# Fitting a nanobody to an arginine-rich hydrolase surface

The site on this actinomycete alpha/beta hydrolase family protein posed an awkward chemical problem: flexible, positively charged arginines lay among small residues and loop backbone. A binder had to accommodate both charge and close packing.

Target sequence: MSPTPELRRPRPGPPPARDGELHQVVTIDGRTVQVNVSGPDKGTTVVMLAAAGHFALSYRSVCERLHTAGLRTAVIGHDPHLHAKAITGVLDDIGVKVALLVGDRAGGELAWDLAASKLDRFIGLVAIDRGHPRVADRAGLIRDKHCPPVEINTTVLVTSDATRAIARASQRFVYGDYRIVELMGRRSATRDLTPELAAEVVLRSSSW

Starting nanobody: EVQLVESGGGLVQAGGSLRLSCVASGIDIEFEAMAWYRQPPGNERDWVATIALDSTYYADSVKGRFTVSRDNAKNTLYLQMNSLEPEDTATYYCWDEDDLIWGQGTLVTVSS

Folding the sequences together gives this model.
Amino acid sequence: MSPTPELRRPRPGPPPARDGELHQVVTIDGRTVQVNVSGPDKGTTVVMLAAAGHFALSYRSVCERLHTAGLRTAVIGHDPHLHAKAITGVLDDIGVKVALLVGDRAGGELAWDLAASKLDRFIGLVAIDRGHPRVADRAGLIRDKHCPPVEINTTVLVTSDATRAIARASQRFVYGDYRIVELMGRRSATRDLTPELAAEVVLRSSSW
Amino acid sequence: EVQLVESGGGLVQAGGSLRLSCVASGIDIEFEAMAWYRQPPGNERDWVATIALDSTYYADSVKGRFTVSRDNAKNTLYLQMNSLEPEDTATYYCWDEDDLIWGQGTLVTVSS
């Protein structure tokens, strides 16, 4: 038994869905997860772990591009209490054996954990402004000093010098193909990352 | 490049009110999950409140007394604290969840 040190303690739940179809999925561990599934039924599924306080509407423009490219999307609202088993439970519930992972900022933390797990459920990772759990984050926290290397092909989009350094330090913990995409200085939602994110997601969906 | 600067702390009598401000630069707070945390003397930082898009969330200990809000034109996050109690004495920090940035903190002391 080793109590963890005092870690970040965010407590927000996902925002309420707007205008959208909301799916609530009760996972094996009893946790309710909000999921928005859309796009072609037969396409490869992209599981998008949202940034803190964001949900399906925040990703509408990138999802529309992915749908046009033939990809199905499953946006999962951020909840800091979710664990990898909750996410695989969602995949089972929506009938998905393998998916491409996208993790946006705070959602990227769980996405990296999932990518490093040996669950054989993920064909690639696209992370935004987060790196491998063995690399100290921007606040100086090493999320998991024992996290195994990631074996799937990985892209990290970075929007700052700090997250670029973290992405570079993460490279030695990724055994798959590794790309860093630099989008420096673009943090406003009015200038979102849709073209660049969609391009990397399409790349990773086709290069397994 | 991203900075969060808190202000508005001070000494206040129990039952009083205080408004904290957090001015951000290098990001547009409109699209961030922004939060207030507090660190009572000798204790760990505890979550207080979060604002994300149009939603607000509060710790049970402050519900009904504290209000988080923001002014996007001024790129400023606020915490309105009413009905203050000595147990609210702490250093209050502004936090950007997605960028993982803390402000420097502002001290609030509530005297009985």
């Amino acid at each position: 038994m080793s109590p963890t040190p005092e870690l970040r303690r965010p407590r927000p739940g996902p925002p309420p869905a707007r205008d959208g179809e909301l799916h609530q999925v009760v996972t094996i561990d009893g946790r309710t997860v909000q999921v928005n599934v859309s796009g072609p039924d037969k396409g490869t599924t992209v599981v998008m772990l949202a940034a803190a306080g964001h949900f399906a509407l925040s990703y509408r423009s990138v999802c529309e591009r992915l749908h046009t490219a033939g990809l199905r999307t499953a946006v999962i609202g951020h909840d800091p209490h979710l664990h990898a088993k909750a996410i695989t439970g969602v995949l089972d519930d929506i009938g998905v054996k393998v998916a491409l992972l996208v993790g946006d900022r705070a959602g990227g933390e769980l996405a990296w954990d999932l990518a490093a797990s040996k669950l054989d459920r993920f064909i690639g990772l696209v992370a935004i402004d987060r790196g491998h759990p063995r690399v100290a984050d921007r606040a100086g926290l090493i999320r998991d000093k024992h996290c195994p290397p990631v074996e799937i092909n990985t892209t990290v989009l970075v929007t700052s010098d700090a997250t670029r350094a973290i992405a570079r330090a993460s490279q030695r913990f990724v055994y798959g193909d590794y790309r860093i995409v630099e989008l420096m200085g673009r943090r406003s939602a009015t200038r979102d990352l849709t073209p660049e994110l969609a391009a990397e997601v399409v790349l990773r969906s086709s290069s397994w | 490049e991203v900075q969060l600067v808190e202000s508005g702390g001070g000494l206040v009598q129990a039952g009083g009110s205080l408004r904290l401000s957090c001015v951000a630069s290098g990001i547009d707070i409109e699209f961030e999950a922004m939060a207030w945390y507090r660190q009572p003397p000798g204790n760990e930082r505890d979550w207080v409140a979060t604002i994300a898009l149009d939603s607000t969330y509060y710790a049970d200990s402050v519900k009904g007394r504290f209000t988080v809000s923001r002014d996007n034109a001024k790129n400023t996050l606020y915490l309105q604290m009413n009905s203050l109690e000595p147990e609210d004495t702490a250093t209050y920090y502004c936090w950007d969840e997605d960028d993982l940035i803390w402000g420097q903190g502002t001290l609030v002391t509530v005297s009985s």

All structures and binding effects here were computed, and none was measured in a laboratory. Numbering runs sequentially along each chain, without an antibody scheme. Each step made replacements in the incumbent, the best nanobody so far.

## The three binding loops

Step 1 evaluated Phe31 to Ala with Leu100 to Thr, and the result was a far looser predicted binder than the incumbent. Phe31, in CDR1, had made a backbone hydrogen bond to target His54, while Leu100, in CDR3, lay against target Arg130 and Asp137. Both replacements removed hydrophobic bulk, and no reliable pose emerged.

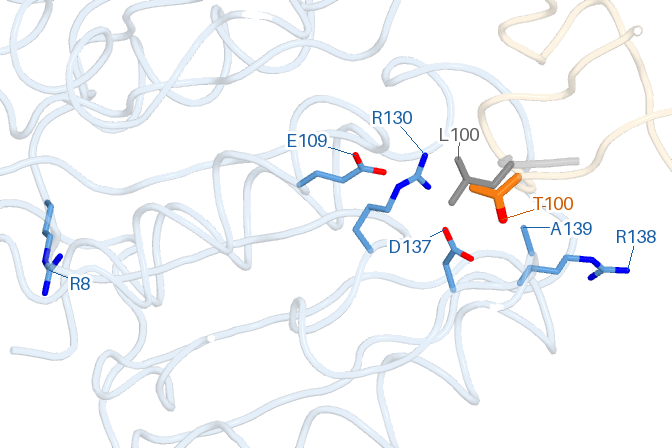
Leu100 to Thr near target Arg130 and Asp137, with the old side chain gray, the new one orange and target residues blue. Here and below, any dashes link polar atoms that lie close in one sampled model; some don't hold up in repeat predictions, and the text doesn't count them.

Step 2 combined Leu53 to Asp, Tyr57 to Met and Asp99 to Trp, and the variant was predicted to bind much less strongly. In CDR2, Leu53 had grazed target Gly53 and Tyr57 had rested on target Pro12. Asp99 in CDR3 had only brushed target Arg138. Without a credible new pose, the cause stayed open.

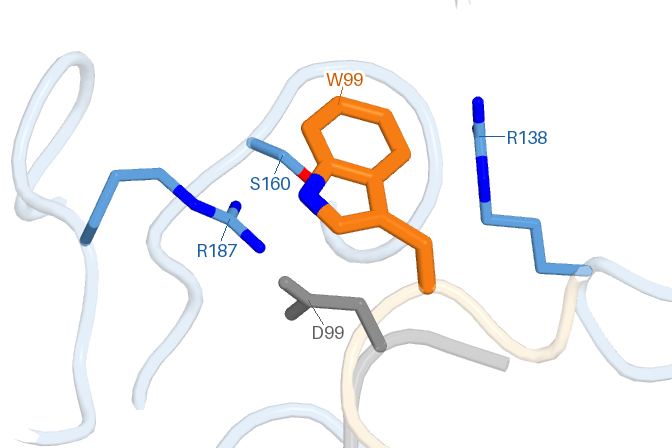
Asp99 to Trp, with target Arg138, Ser160 and Arg187.

Given Ile27 to Gln and Trp95 to Glu in step 3, predicted binding dropped steeply. Ile27 in CDR1 had hardly reached target Arg187, but Trp95 in CDR3 had covered target Ala139. The variant found no dependable placement, perhaps because a carboxylate suits a methyl group poorly.

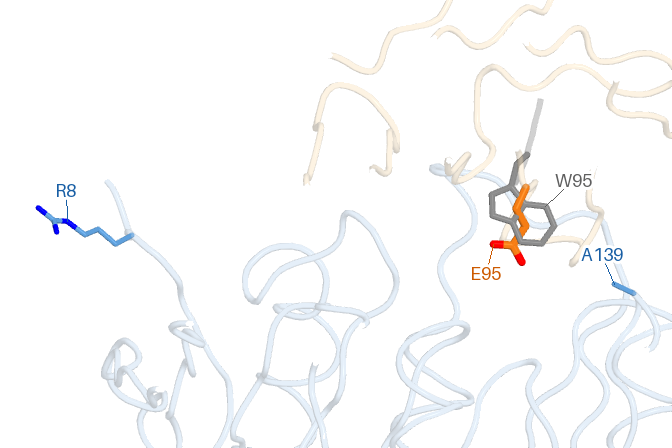
Trp95 to Glu, with target Arg8 and Ala139.

What Phe31 to Pro and Ile101 to Glu did in step 4 was greatly reduce predicted binding. Proline may have distorted the backbone that bonded to target His54. Glutamate offered target Arg138 an opposite charge in place of Ile101's hydrophobic packing, but no convincing complex formed.

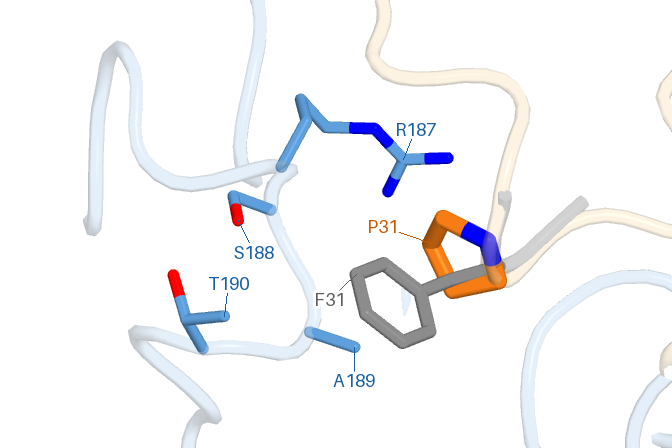
Phe31 to Pro laid onto the earlier pose, with target Arg187, Ser188, Ala189 and Thr190.

Step 5, with Ala33 to Val and Asp99 to His, gave a far weaker predicted hit, and its pose was uncertain. Ala33 in CDR1 had sat against target Ala52, where a branched side chain might not fit. Histidine also removed a negative charge near target Arg138.

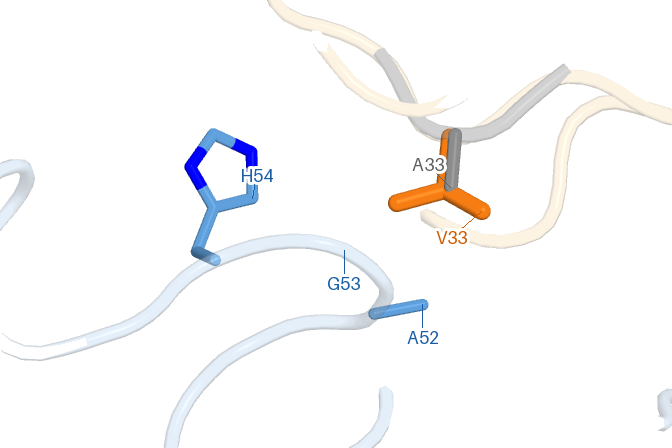
Ala33 to Val laid onto the earlier pose, with target Ala52, Gly53 and His54.

## CDR3 around the target's Arg130

The predicted outcome for Ile27 to Asp with Leu100 to Tyr, in step 6, was a loss. Asp27 packed against target Arg187. Tyr100 kept leucine's partners, reached further across the loop, and hydrogen-bonded to target Arg9, Glu109 and Arg130.

However, the nanobody shifted. Phe31's backbone bond moved from target His54 to Arg105, and framework Tyr37 met target Pro10 and Arg11. Glu32 lost its salt bridge to target Arg105, and Trp95 left target Ala139. The new contacts apparently did not repay those surrendered.

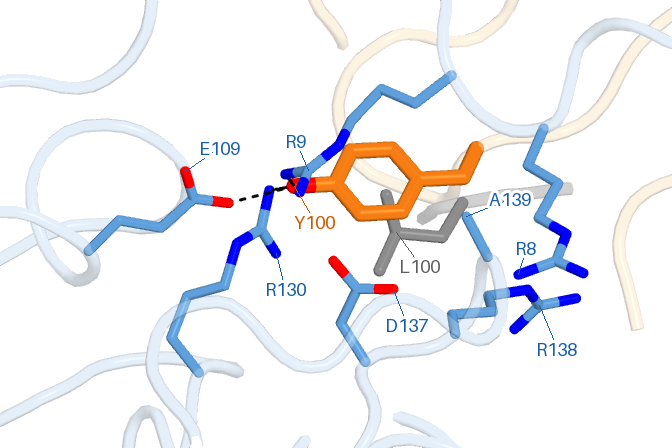
Leu100 to Tyr, with target Arg9, Glu109, Arg130 and Asp137.

Step 7 evaluated Leu53 to Met with Leu100 to Phe, yielding a much looser predicted binder with no trustworthy pose. Both positions stayed hydrophobic, so shape may have mattered, either beside target Gly53 or against target Arg130 and Asp137.

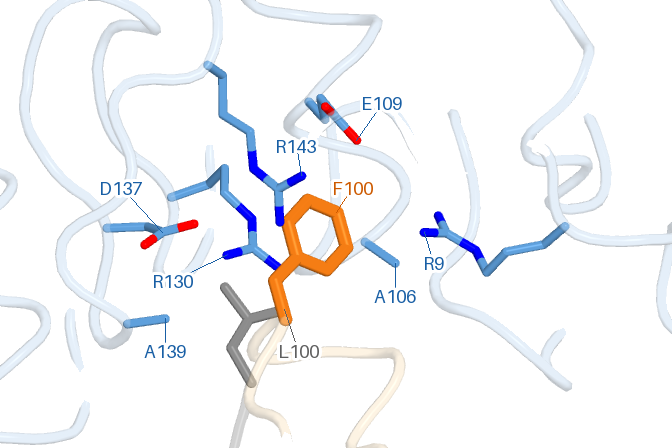
Leu100 to Phe, with target Glu109, Arg130 and Asp137.

With Ala33 to Phe, Ser55 to Arg and Leu100 to Tyr, the step 8 variant was expected to bind far less strongly and could not be placed reliably. Ser55 in CDR2 had lacked a steady partner. Tyr100 had allowed a pose before, so suspicion fell on the other replacements, especially the large ring facing target Ala52.

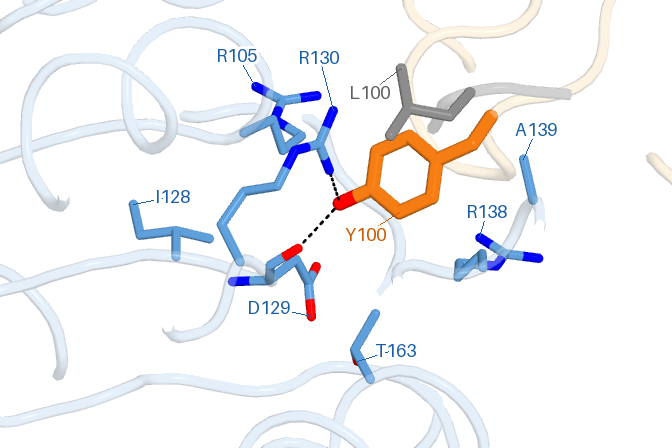
Leu100 to Tyr, with target Arg105, Arg130, Arg138 and Ala139.

Given Leu100 to Val and Ile101 to Val in step 9, modelled binding fell sharply, leaving no clear pose. The original side chains had packed against target Arg130, Asp137 and Arg138. Arginine's hydrocarbon stem offers a packing surface, and the shorter valines may have failed to reach it.

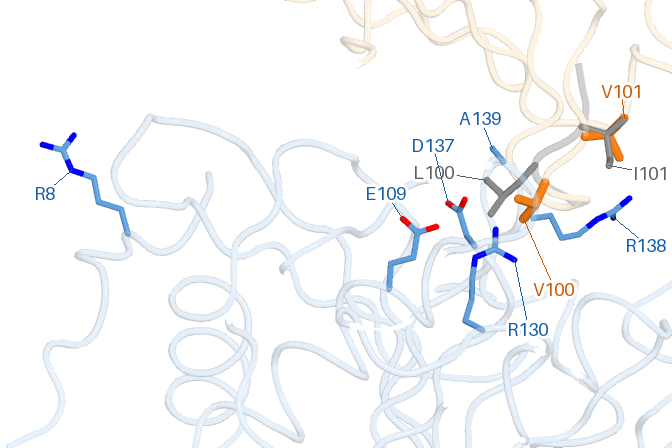
Leu100 to Val and Ile101 to Val, with target Arg130, Asp137 and Arg138.

## CDR2 and the edges of the interface

What Ser55 to Gly, Tyr57 to Arg and Ile101 to Leu did in step 10 was improve predicted binding, and this variant became the incumbent. Position 55 still had no steady partner, Arg57 gave up tyrosine's contact with target Pro12, and Leu101 stayed against target Arg138. The pose shifted, bringing the nanobody's Asp54 against target Gly53. That reseating may have helped, but no single replacement could be credited.

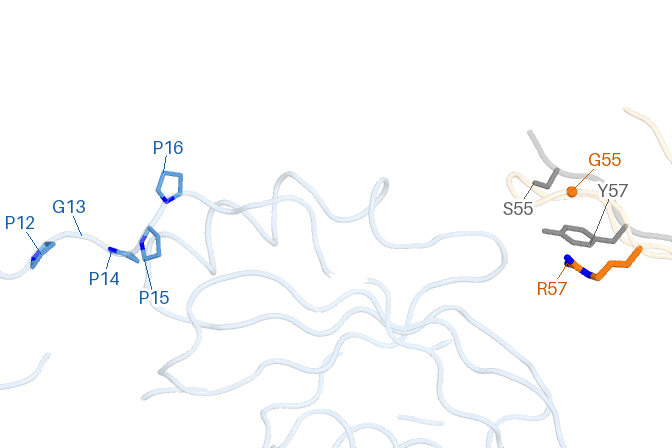
Tyr57 to Arg and Ser55 to Gly, with the target stretch from Pro12 to Pro16.

Step 11, with Gly26 to Lys, Ile27 to Val and Glu32 to Arg, gave a much weaker predicted hit. Position 26 traded a glancing contact with target Arg187 for one with Arg138, and Val27 lost the packing on Arg187 that Ile27 had by then acquired. Glu32 had only skimmed target Arg105 in this incumbent, but Arg32 put a positive charge near target Arg138. Repulsion plausibly outweighed a new salt bridge from the nanobody's Asp28 to target Arg187 in the shifted pose.

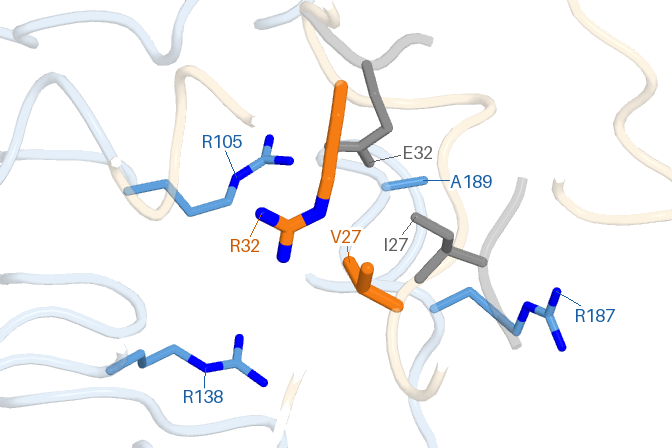
Glu32 to Arg and Ile27 to Val, with target Arg105, Arg138 and Arg187.

The predicted outcome for Gly55 to Ser, Glu97 to Pro and Leu101 to Ile, in step 12, was a wash, so the incumbent stayed. Pro97 in CDR3 kept glutamate's packing on target Ala52 and its backbone bond to target Arg130, suggesting that the acid was dispensable there. Ser55 found no partner, Ile101 still met target Arg138, and a shift took Asp54 off target Gly53.

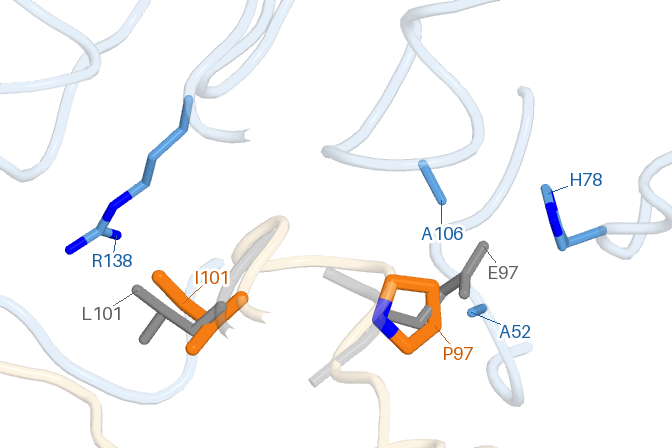
Glu97 to Pro and Leu101 to Ile, with target Ala52, His78, Ala106 and Arg138.

Step 13 evaluated Ile27 to Leu with Leu101 to Ile, producing a tighter predicted binder that became the incumbent. Leu27 lost steady contact with target Arg187, while the restored Ile101 kept the packing on target Arg138. These local contacts did not explain the gain, though in the adjusted pose Glu32 formed its salt bridge to target Arg105.

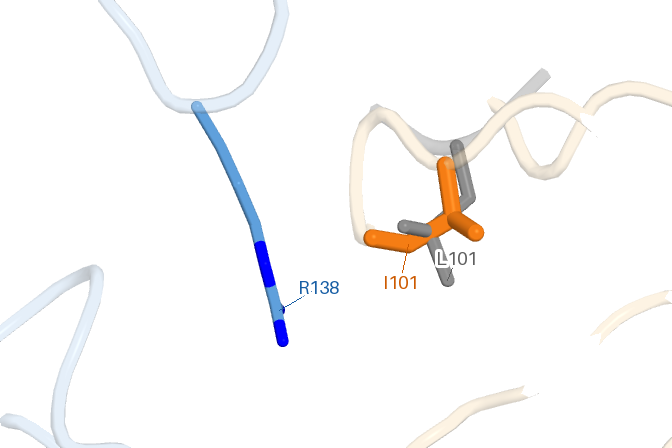
Leu101 to Ile, with target Arg138.

## Contacts around the target's His54, Arg105 and Arg138

With Glu32 to Tyr, Asp54 to Glu and Asp98 to Glu, the step 14 variant was predicted to bind far less strongly. Tyr32 exchanged the salt bridge for a hydrogen bond to target Arg187's backbone. Glu54 reached beyond target Gly53 to His54 and Phe55, bonding to the latter's backbone.

Asp98 in CDR3 had nestled against target Ala51 and Arg105, hydrogen-bonding to the backbone of target Ala52 and Ala106 and, through its own backbone, to target Arg130. Glu98 gained a salt bridge to Arg105 but lost those bonds, perhaps being too long for the niche. As the pose moved, Phe31 and Leu53 also lost their contacts with target His54.

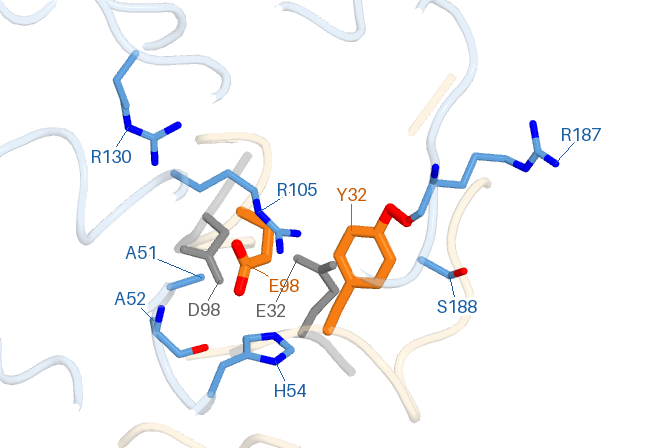
Asp98 to Glu and Glu32 to Tyr, with target Ala52, Arg105, Arg130 and Arg187.

Given Phe31 to Asn and Asp54 to Asn in step 15, predicted binding plunged and the pose became unreliable. Asparagine could in principle have kept both the backbone bond to target His54 and the packing on target Gly53, so the lost ring or charge may have mattered.

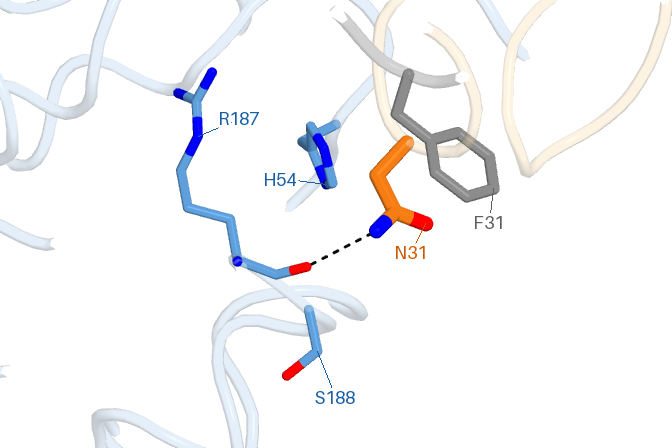
Phe31 to Asn, with target His54, Arg187 and Ser188.

What Trp95 to Val and Asp99 to Trp did in step 16 was cut predicted binding severely, with no settled pose. Valine offered less surface to target Ala139, while tryptophan replaced an acid lightly touching target Arg105 and Arg138.

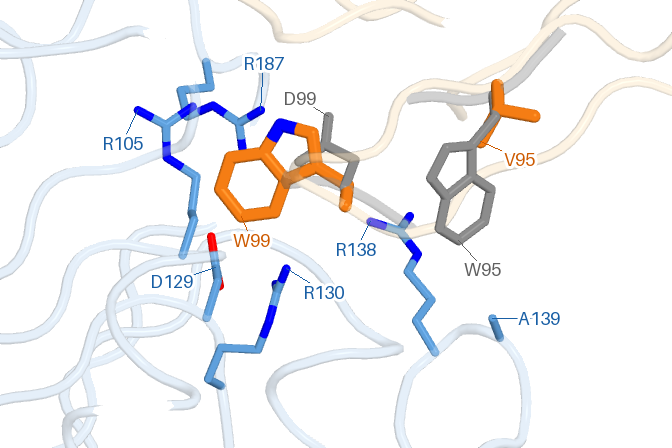
Asp99 to Trp and Trp95 to Val laid onto the earlier pose, with target Arg105, Arg138 and Ala139.

Step 17, with Asp99 to Thr and Ile101 to Arg, gave a far weaker predicted hit that lacked a credible pose. It removed that same acid and put a positive charge where isoleucine had lain against target Arg138, probably an electrostatic mismatch.

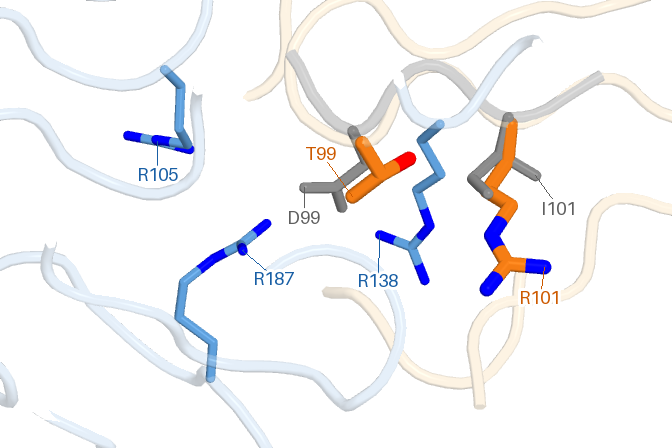
Asp99 to Thr and Ile101 to Arg laid onto the earlier pose, with target Arg105, Arg138 and Arg187.

## What this surface asks of a binder

The best design came from step 13 and carried Ile27 to Leu, Ser55 to Gly and Tyr57 to Arg. It was predicted to bind far better than the start, with a confidently modelled interface.

Final nanobody: EVQLVESGGGLVQAGGSLRLSCVASGLDIEFEAMAWYRQPPGNERDWVATIALDGTRYADSVKGRFTVSRDNAKNTLYLQMNSLEPEDTATYYCWDEDDLIWGQGTLVTVSS

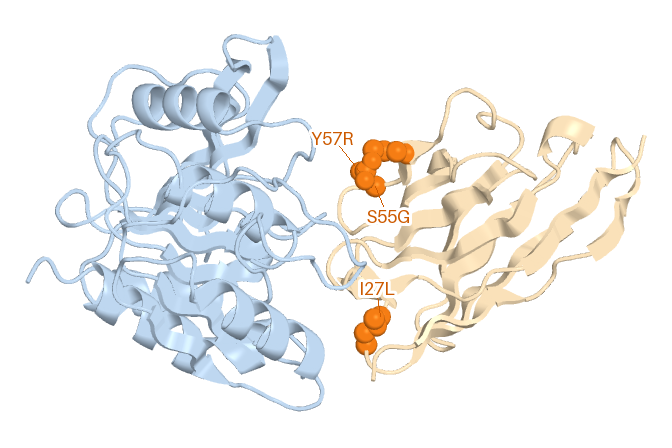
The final complex, with the target pale blue, the binder pale orange and side chains that differ from the start as orange spheres.

Because replacements always came in groups, preferences at single positions remain inferences. The predictions favored a short acid at nanobody position 98, bonding to the target's backbone, and Glu32 paired with target Arg105. They favored hydrophobic packing from Trp95 on target Ala139, Leu100 on target Arg130, Asp137 and Arg138, and isoleucine or leucine at 101 on target Arg138. They also favored keeping small Ala33 against target Ala52, Phe31 and Leu53 by target His54, and aspartates at 54 and 99. Position 97 held its contacts as either glutamate or proline.

The predictions argued against positive charge near target Arg138, extra bulk at 33, shrinking or enlarging Leu100, and gaining polar contacts at the expense of the established ones. The replacements that lasted lay at the edges and made no steady target contact themselves.